Engineer: The target is an Hpt domain-containing protein from Loktanella, possibly just one domain of it. The site is a helical surface mixing hydrophobic and charged side chains, and the binder is a nanobody, numbered sequentially rather than by an antibody scheme.

Target: MNTVTVLECNRSPLMDPAPLSEIYRDLGDKVAEETICRALEDLAIRLNRLQDIRAIAEFDELTRQANRMAAVAQGIGLTEVSTAARHVAVCAQQKNGVALEATLCRLERGFDLAISQVWDFRDF

Starting binder: QVQLVESGGGLVQAGGSLRLSCAASGFTFSILPIYWYRQAPGKEREWVAAINYNGGRTEYADSVKGRFTISRDNAKNTVYLQMNSLKPEDTAVYYCYVKGFDGYWGQGTQVTVSA

The two are predicted to dock like this:
């Protein structure tokens, strides 16, 4: 990331642009957009599922599903979402309810911001 | 493709209320932030309100804050703008907008607020 350090010195990158760029190159604009939208919808569904699982205190399932969400997010370059989902998994495994709630809030906020960055991707 | 249709505009006296709707069709409404803009005659289109993909975060222009409320119903693919305490300066064509990758505007609905 040396080439963009100056442009982003006052905020953390929310994503790695390489996976999205590759999807556009391989599939063309229309198919890439459909593919990316489908992936984002899948992540939104997974995030809602984590909240449901947390509400019934199924911590082992929460750990598994948070790690699965992290993998999906990583695969399309949403590195901050992936990291936040991994932190949810860790807090769920530890059964630390206060930390779990905080990390879930950060995951939700991070995903909301990541959606905005994905929609702005073509402006880079 | 996303298609947006605004409705609910009309003529109302100052102090009155209107509720605008924006019905969406096309691909993935549930992951799209939705925006309301307005354009008065002879003026540039201006942003009014925004709502994130699930309704959990909303933002408003200072000129409408406290009077307008944006909401969404993803099951119905619809965004709403509740407009209370309307003023003559709120008179404009109101548009919903989704950024997506290509940006889409509705055709607009006229709101006229008489003194």
């Amino acid at each position: 990331m040396n080439t963009v350090t100056v442009l982003e010195c006052n905020r953390s990158p929310l994503m790695d642009p390489a996976p999205l760029s590759e999807i556009y190159r391989d599939l063309g604009d229309k198919v890439a957009e459909e593919t990316i939208c489908r992936a984002l919808e899948d992540l939104a569904i997974r995030l809602n599922r984590l909240q449901d699982i947390r509400a019934i205190a199924e911590f082992d399932e929460l750990t598994r599903q948070a790690n699965r969400m992290a993998a999906v997010a990583q695969g399309i370059g949403l590195t901050e979402v992936s990291t936040a989902a991994r932190h949810v998994a860790v807090c769920a495994q530890q059964k630390n309810g206060v930390a779990l709630e905080a990390t879930l809030c950060r995951l939700e906020r991070g995903f909301d911001l990541a959606i905005s960055q994905v929609w702005d991707f073509r402006d880079f | 493709q996303v298609q947006l249709v605004e409705s609910g505009g009309g003529l109302v006296q100052a102090g009155g209320s209107l509720r605008l709707s924006c019905a969406a069709s096309g691909f993935t409404f549930s992951i799209l932030p939705i925006y309301w803009y307005r354009q008065a005659p002879g003026k540039e289109r201006e942003w009014v309100a925004a709502i994130n993909y699930n309704g959990g975060r909303t933002e408003y222009a200072d000129s409408v804050k406290g009077r307008f409320t944006i909401s969404r119903d993803n099951a119905k693919n619809t965004v709403y703008l509740q407009m209370n305490s309307l003023k003559p300066e709120d008179t404009a064509v109101y548009y919903c907008y989704v950024k997506g990758f290509d940006g889409y505007w509705g055709q607009g609905t006229q709101v006229t607020v008489s003194a």

Analyst: Every structure and binding outcome here is a computed prediction, not a measurement. Each design is compared with the parent, the best design so far.

Engineer: How does F27Y+Y53G alter the interaction with the target?

Analyst: The predicted interaction is greatly diminished. In the parent, CDR1's Phe27 rests against the target's Cys37, and CDR2's Tyr53 covers its Phe111, Asp112 and Ile115. This design has no reliable placement. Removing the Tyr53 ring plausibly exposes a hydrophobic patch, but neither substitution can be blamed individually.

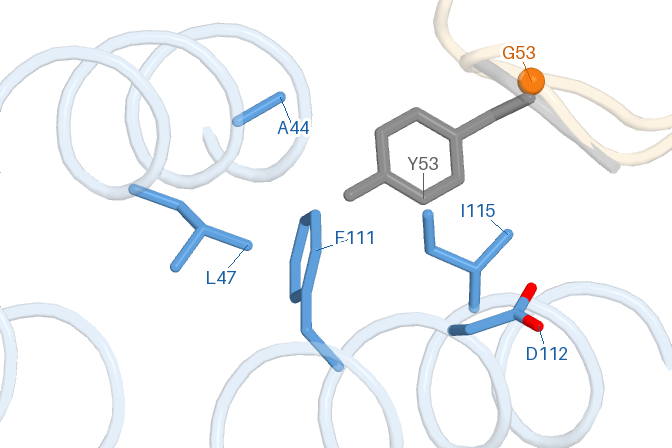
Y53G overlaid on the parent's pose near target Phe111, Asp112 and Ile115, with the old side chain gray, the new orange and target residues blue. These views use one predicted model apiece and draw its polar contacts as dashes; only those that persist from model to model count as bonds in the text.

Engineer: Would N52Q be worth keeping?

Analyst: No, predicted binding declines. Asn52 in CDR2 sits against the target's Asp112 and hydrogen-bonds to it. Glutamine keeps the amide but adds a carbon, perhaps overshooting that partner, and the binding mode becomes uncertain.

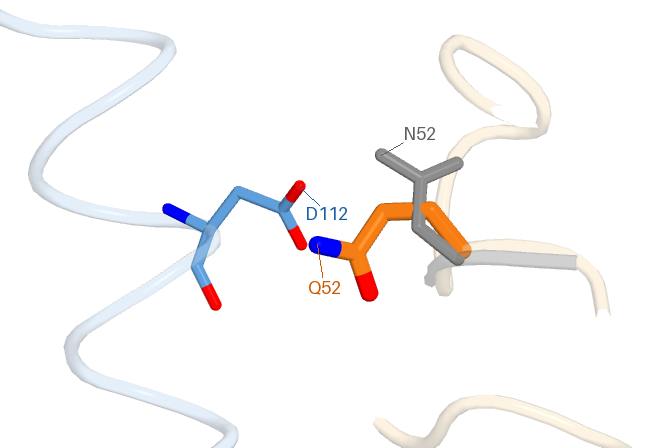
N52Q overlaid on the parent's pose beside target Asp112.

Engineer: Is G100Y worth pursuing?

Analyst: No, it is predicted to bind worse. Gly100 in CDR3 only grazes the target's Trp119, and with tyrosine no dependable pose emerges. A large ring may be hard to accommodate next to the binder's Phe101.

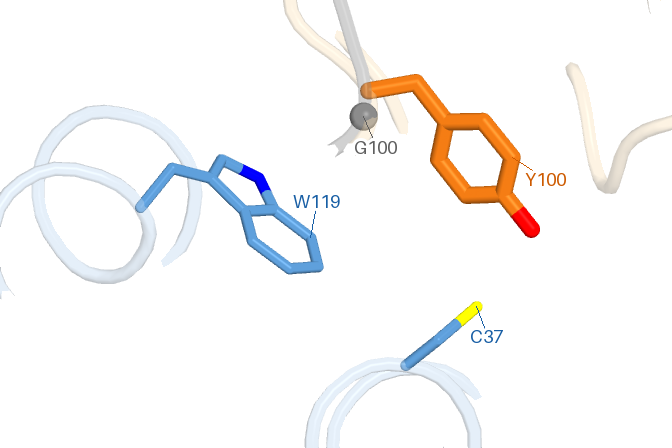
G100Y with target Cys37 and Trp119.

Engineer: In what direction, if any, does F101G move binding?

Analyst: Downward, by prediction. Phe101 in CDR3 lies against the target's Glu33, Ile36, Val118, Trp119 and Arg122. Glycine gives up that ring with nothing to replace it, which probably explains why the design finds no settled position.

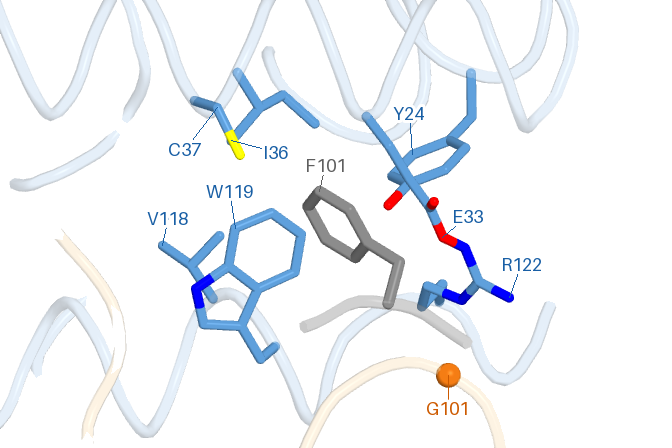
F101G with target Glu33, Ile36, Val118, Trp119 and Arg122.

Engineer: Is T28L bad news for binding?

Analyst: Yes, binding is expected to weaken. Thr28 in CDR1 touches the target's Glu41, while the leucine design has no trustworthy pose. A small polar side chain may suit that charged neighbor better than a larger, greasy one.

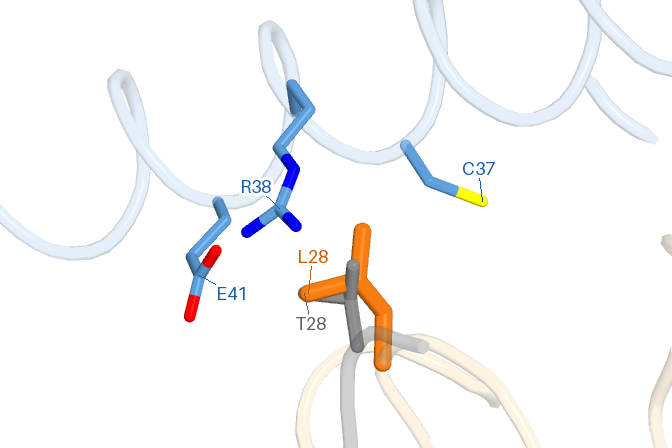
T28L with target Cys37, Arg38 and Glu41.

Engineer: I31F+R57I would impair recognition of the target. True?

Analyst: True, predicted recognition is badly impaired. Ile31 in CDR1 meets the target's Leu40, and Arg57 in CDR2 forms a salt bridge with its Asp112. The design cannot be placed with confidence. Crowding by phenylalanine, loss of the positive charge, or both could be responsible.

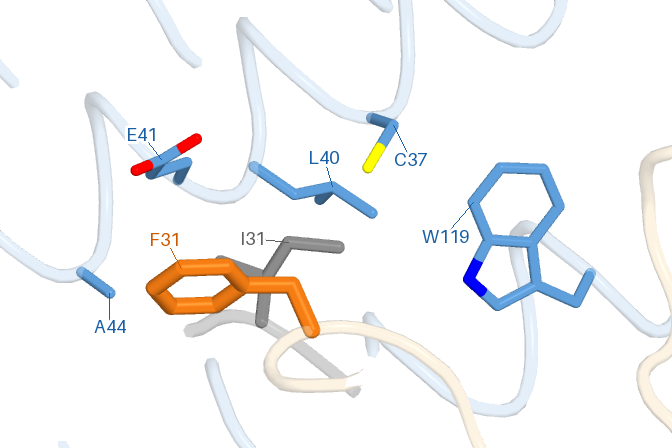
I31F with target Cys37, Leu40 and Glu41.

Engineer: What does N54E do to the interaction?

Analyst: It sharply diminishes the modelled interaction and leaves the pose unresolved. Asn54 in CDR2 has no stable target contact, so lost contacts don't explain this. Repulsion from the target's acidic Glu108 and Asp112 is one possibility.

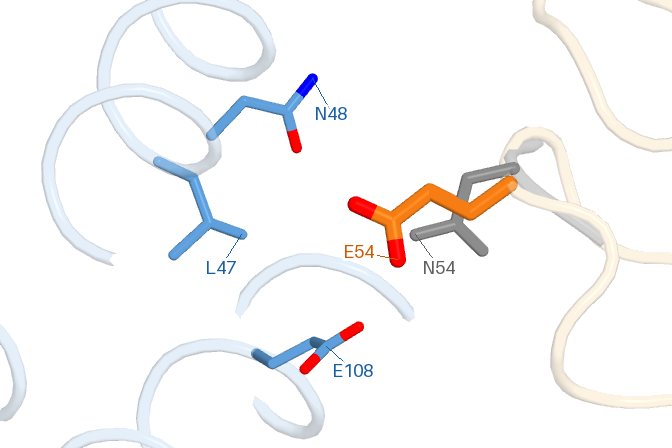
N54E overlaid on the parent's pose near target Leu47, Asn48 and Glu108.

Engineer: Would G100Y+F101G be worth adopting?

Analyst: Yes, predicted binding improves greatly, and this design becomes the parent. Where Gly100 merely brushed the target's Trp119, Tyr100 lies against Glu33, Cys37 and Trp119. Gly101 keeps only faint contact with Glu33, Trp119 and Arg122. The pose shifts, parting the binder's Pro33 from target Ile115 and its Tyr53 from target Asp112.

Each substitution alone is unfavorable, so the gain belongs to the pair. My inference is that the loop needs an aromatic ring here but cannot fit neighboring ones, and that removing Phe101 lets tyrosine settle at position 100.

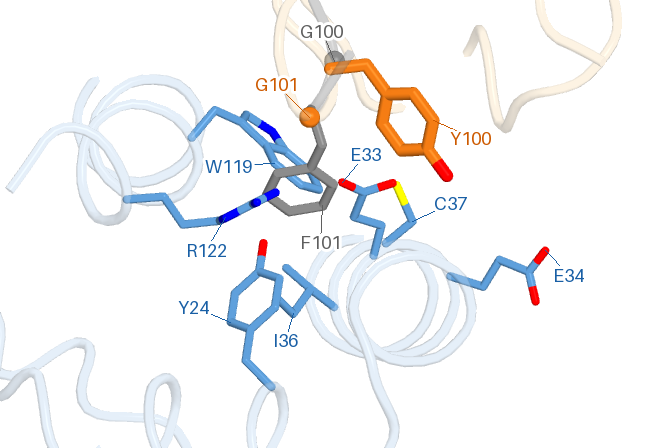
G100Y+F101G with target Glu33, Cys37, Trp119 and Arg122.

Engineer: On this new parent, is Y53D worth pursuing?

Analyst: No, it is predicted to bind far worse, with no credible pose. Tyr53 covers the target's Phe111 and Ile115. Aspartate offers that hydrophobic patch a short, charged side chain and brings negative charge near the target's Asp112. Both are likely costs.

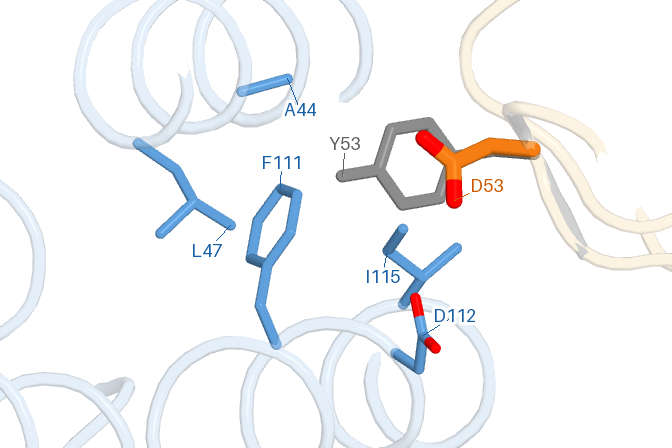
Y53D overlaid on the parent's pose near target Phe111, Asp112 and Ile115.

Engineer: Which way does I31M move binding?

Analyst: Steeply downward in the prediction. Ile31 now nestles among the target's Leu40, Glu41, Phe111 and Ile115, whereas the methionine design has no clear placement. Both residues are hydrophobic, so shape probably matters: compact, branched isoleucine may fit where a longer, flexible chain does not.

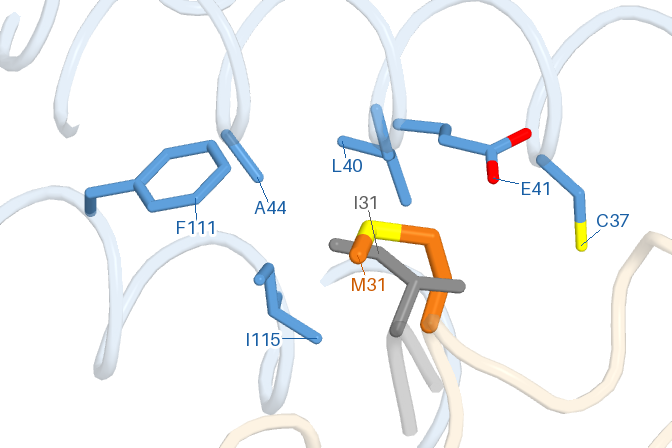
I31M with target Leu40, Glu41, Phe111 and Ile115.

Engineer: Is G101A bad news for binding?

Analyst: No, it's good news: predicted binding improves, and this design becomes the parent. Ala101 makes firm contact with the target's Glu33, which glycine only skims. Elsewhere, the binder's Thr28 gains contact with target Glu41, its Tyr53 reaches Ala44, and its Lys99 adds a backbone hydrogen bond with Trp119, although Ile31 loses target Phe111. A methyl group may fill a small gap and steady the loop without crowding Tyr100.

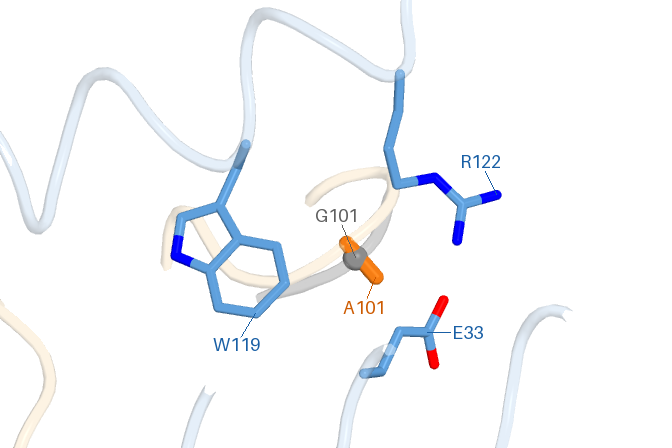
G101A with target Glu33, Trp119 and Arg122.

Engineer: I31W+R57K would impair recognition. True?

Analyst: True, modelled recognition suffers severely, and no convincing pose remains. In the parent, Ile31 contacts the target's Leu40 and Glu41, while Arg57 hardly reaches its Asp112. Lysine preserves the charge, so tryptophan's bulk is the likelier cause, but this design cannot separate them.

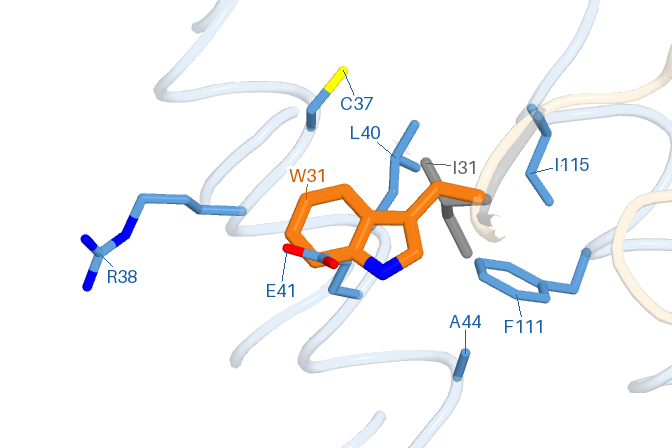
I31W overlaid on the parent's pose near target Leu40, Glu41, Phe111 and Ile115.

Engineer: How does D102R alter the interaction?

Analyst: The predicted interaction is much diminished. Asp102 in CDR3 forms a salt bridge with the target's Arg122. Arginine finds no lasting partner, and the backbone hydrogen bond between binder Lys99 and target Trp119 also disappears. Reversing the charge probably turns attraction into repulsion and unsettles the loop.

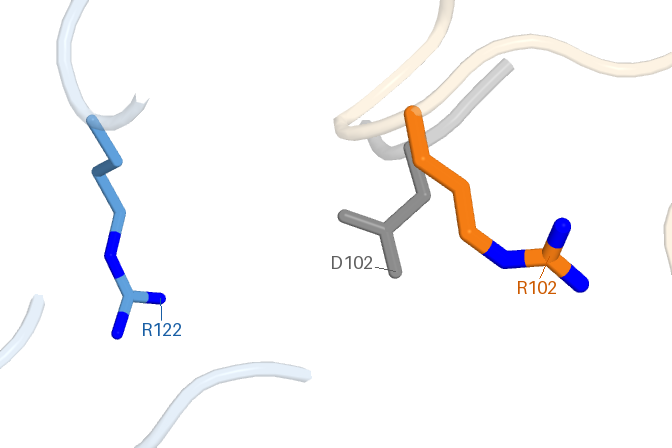
D102R with target Arg122.

Engineer: Would Y100R be worth keeping?

Analyst: No, predicted binding declines sharply. Arginine retains tyrosine's contacts with the target's Cys37 and Trp119 and forms a salt bridge with its Glu33. The binder's Ile31 also gains target Phe111 and Ile115, but Thr28 loses target Cys37, and Lys99 loses its backbone hydrogen bond with Trp119. The contacts alone don't explain so large a drop. A broad, rigid ring may fill this spot better than a flexible charged chain.

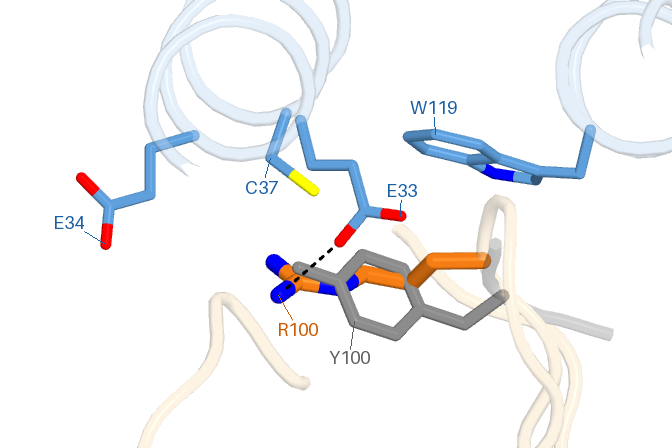
Y100R with target Glu33, Cys37 and Trp119.

Engineer: Is N54S+D102R worth pursuing?

Analyst: No, it is expected to bind worse than the parent. Neither asparagine nor serine at position 54 holds a target contact. Arg102 again forfeits the salt bridge with target Arg122, and Lys99's backbone hydrogen bond with Trp119 goes too. In exchange, the binder's Ile31 touches target Ile115, its Tyr37 hydrogen-bonds to the backbone of target Thr3, and its Lys99 pairs with target Asp123. The decline is milder than with D102R alone, so serine may soften it indirectly.

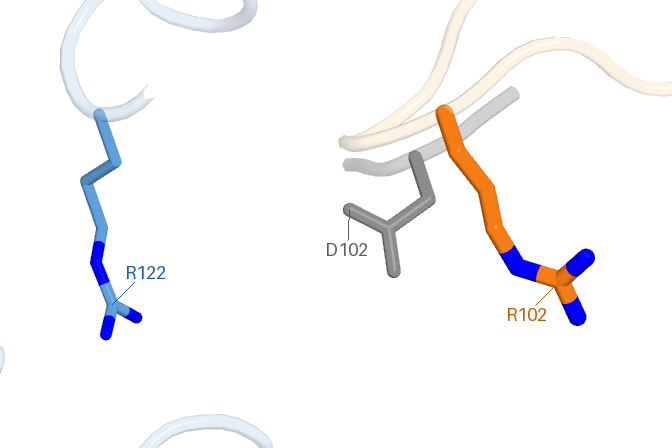
D102R, from the N54S+D102R design, with target Arg122.

Engineer: In what direction does N52Y move binding?

Analyst: Far downward, as modelled. Asn52 still touches and hydrogen-bonds to the target's Asp112, and tyrosine leaves the pose in doubt. As with glutamine, a longer side chain seems unable to reproduce that close fit.

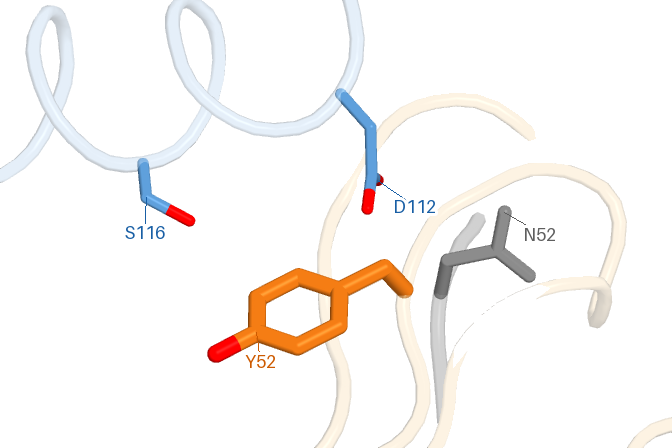
N52Y overlaid on the parent's pose near target Asp112 and Ser116.

Engineer: Which design is best overall?

Analyst: The one carrying G100Y+F101A relative to the start. It is predicted to bind far better than the starting binder, with moderate confidence in its interface.

Final binder: QVQLVESGGGLVQAGGSLRLSCAASGFTFSILPIYWYRQAPGKEREWVAAINYNGGRTEYADSVKGRFTISRDNAKNTVYLQMNSLKPEDTAVYYCYVKYADGYWGQGTQVTVSA

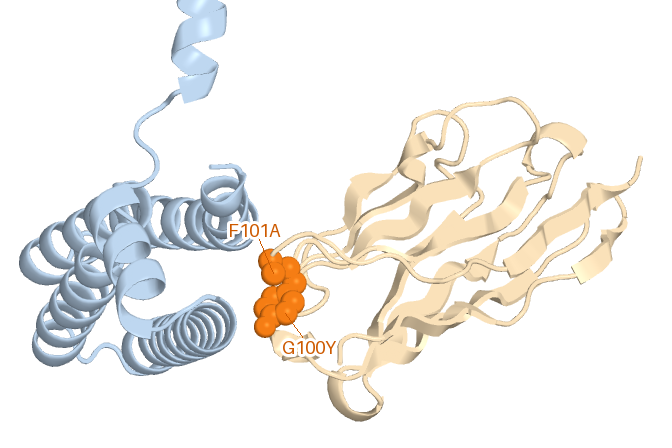
The final complex, with the target pale blue, the binder pale orange and the side chains changed by G100Y+F101A as orange spheres.

Engineer: What does this target want from a binder?

Analyst: In CDR3, the predictions favor an aromatic ring at position 100, against the target's Glu33, Cys37 and Trp119, together with a small neighbor at 101, where alanine beats glycine. They favor an acidic residue at 102 facing target Arg122. The binder's Lys99, never varied here, contacts target Trp119, hydrogen-bonds to Ser116 and forms a salt bridge with Asp120.

In CDR1, they favor small, polar Thr28 by target Cys37 and Glu41, and branched Ile31 by Leu40 and Glu41, while the untested Leu32 also meets target Trp119. In CDR2, they favor short Asn52 bonding to target Asp112, and the Tyr53 ring over Ala44, Phe111 and Ile115.

They disfavor longer side chains at binder positions 28, 31 and 52, negative charge at 53 or 54, and arginine at 100 or 102. Positions 100 and 101 are best chosen together, since the predictions disfavor a ring at both or at neither.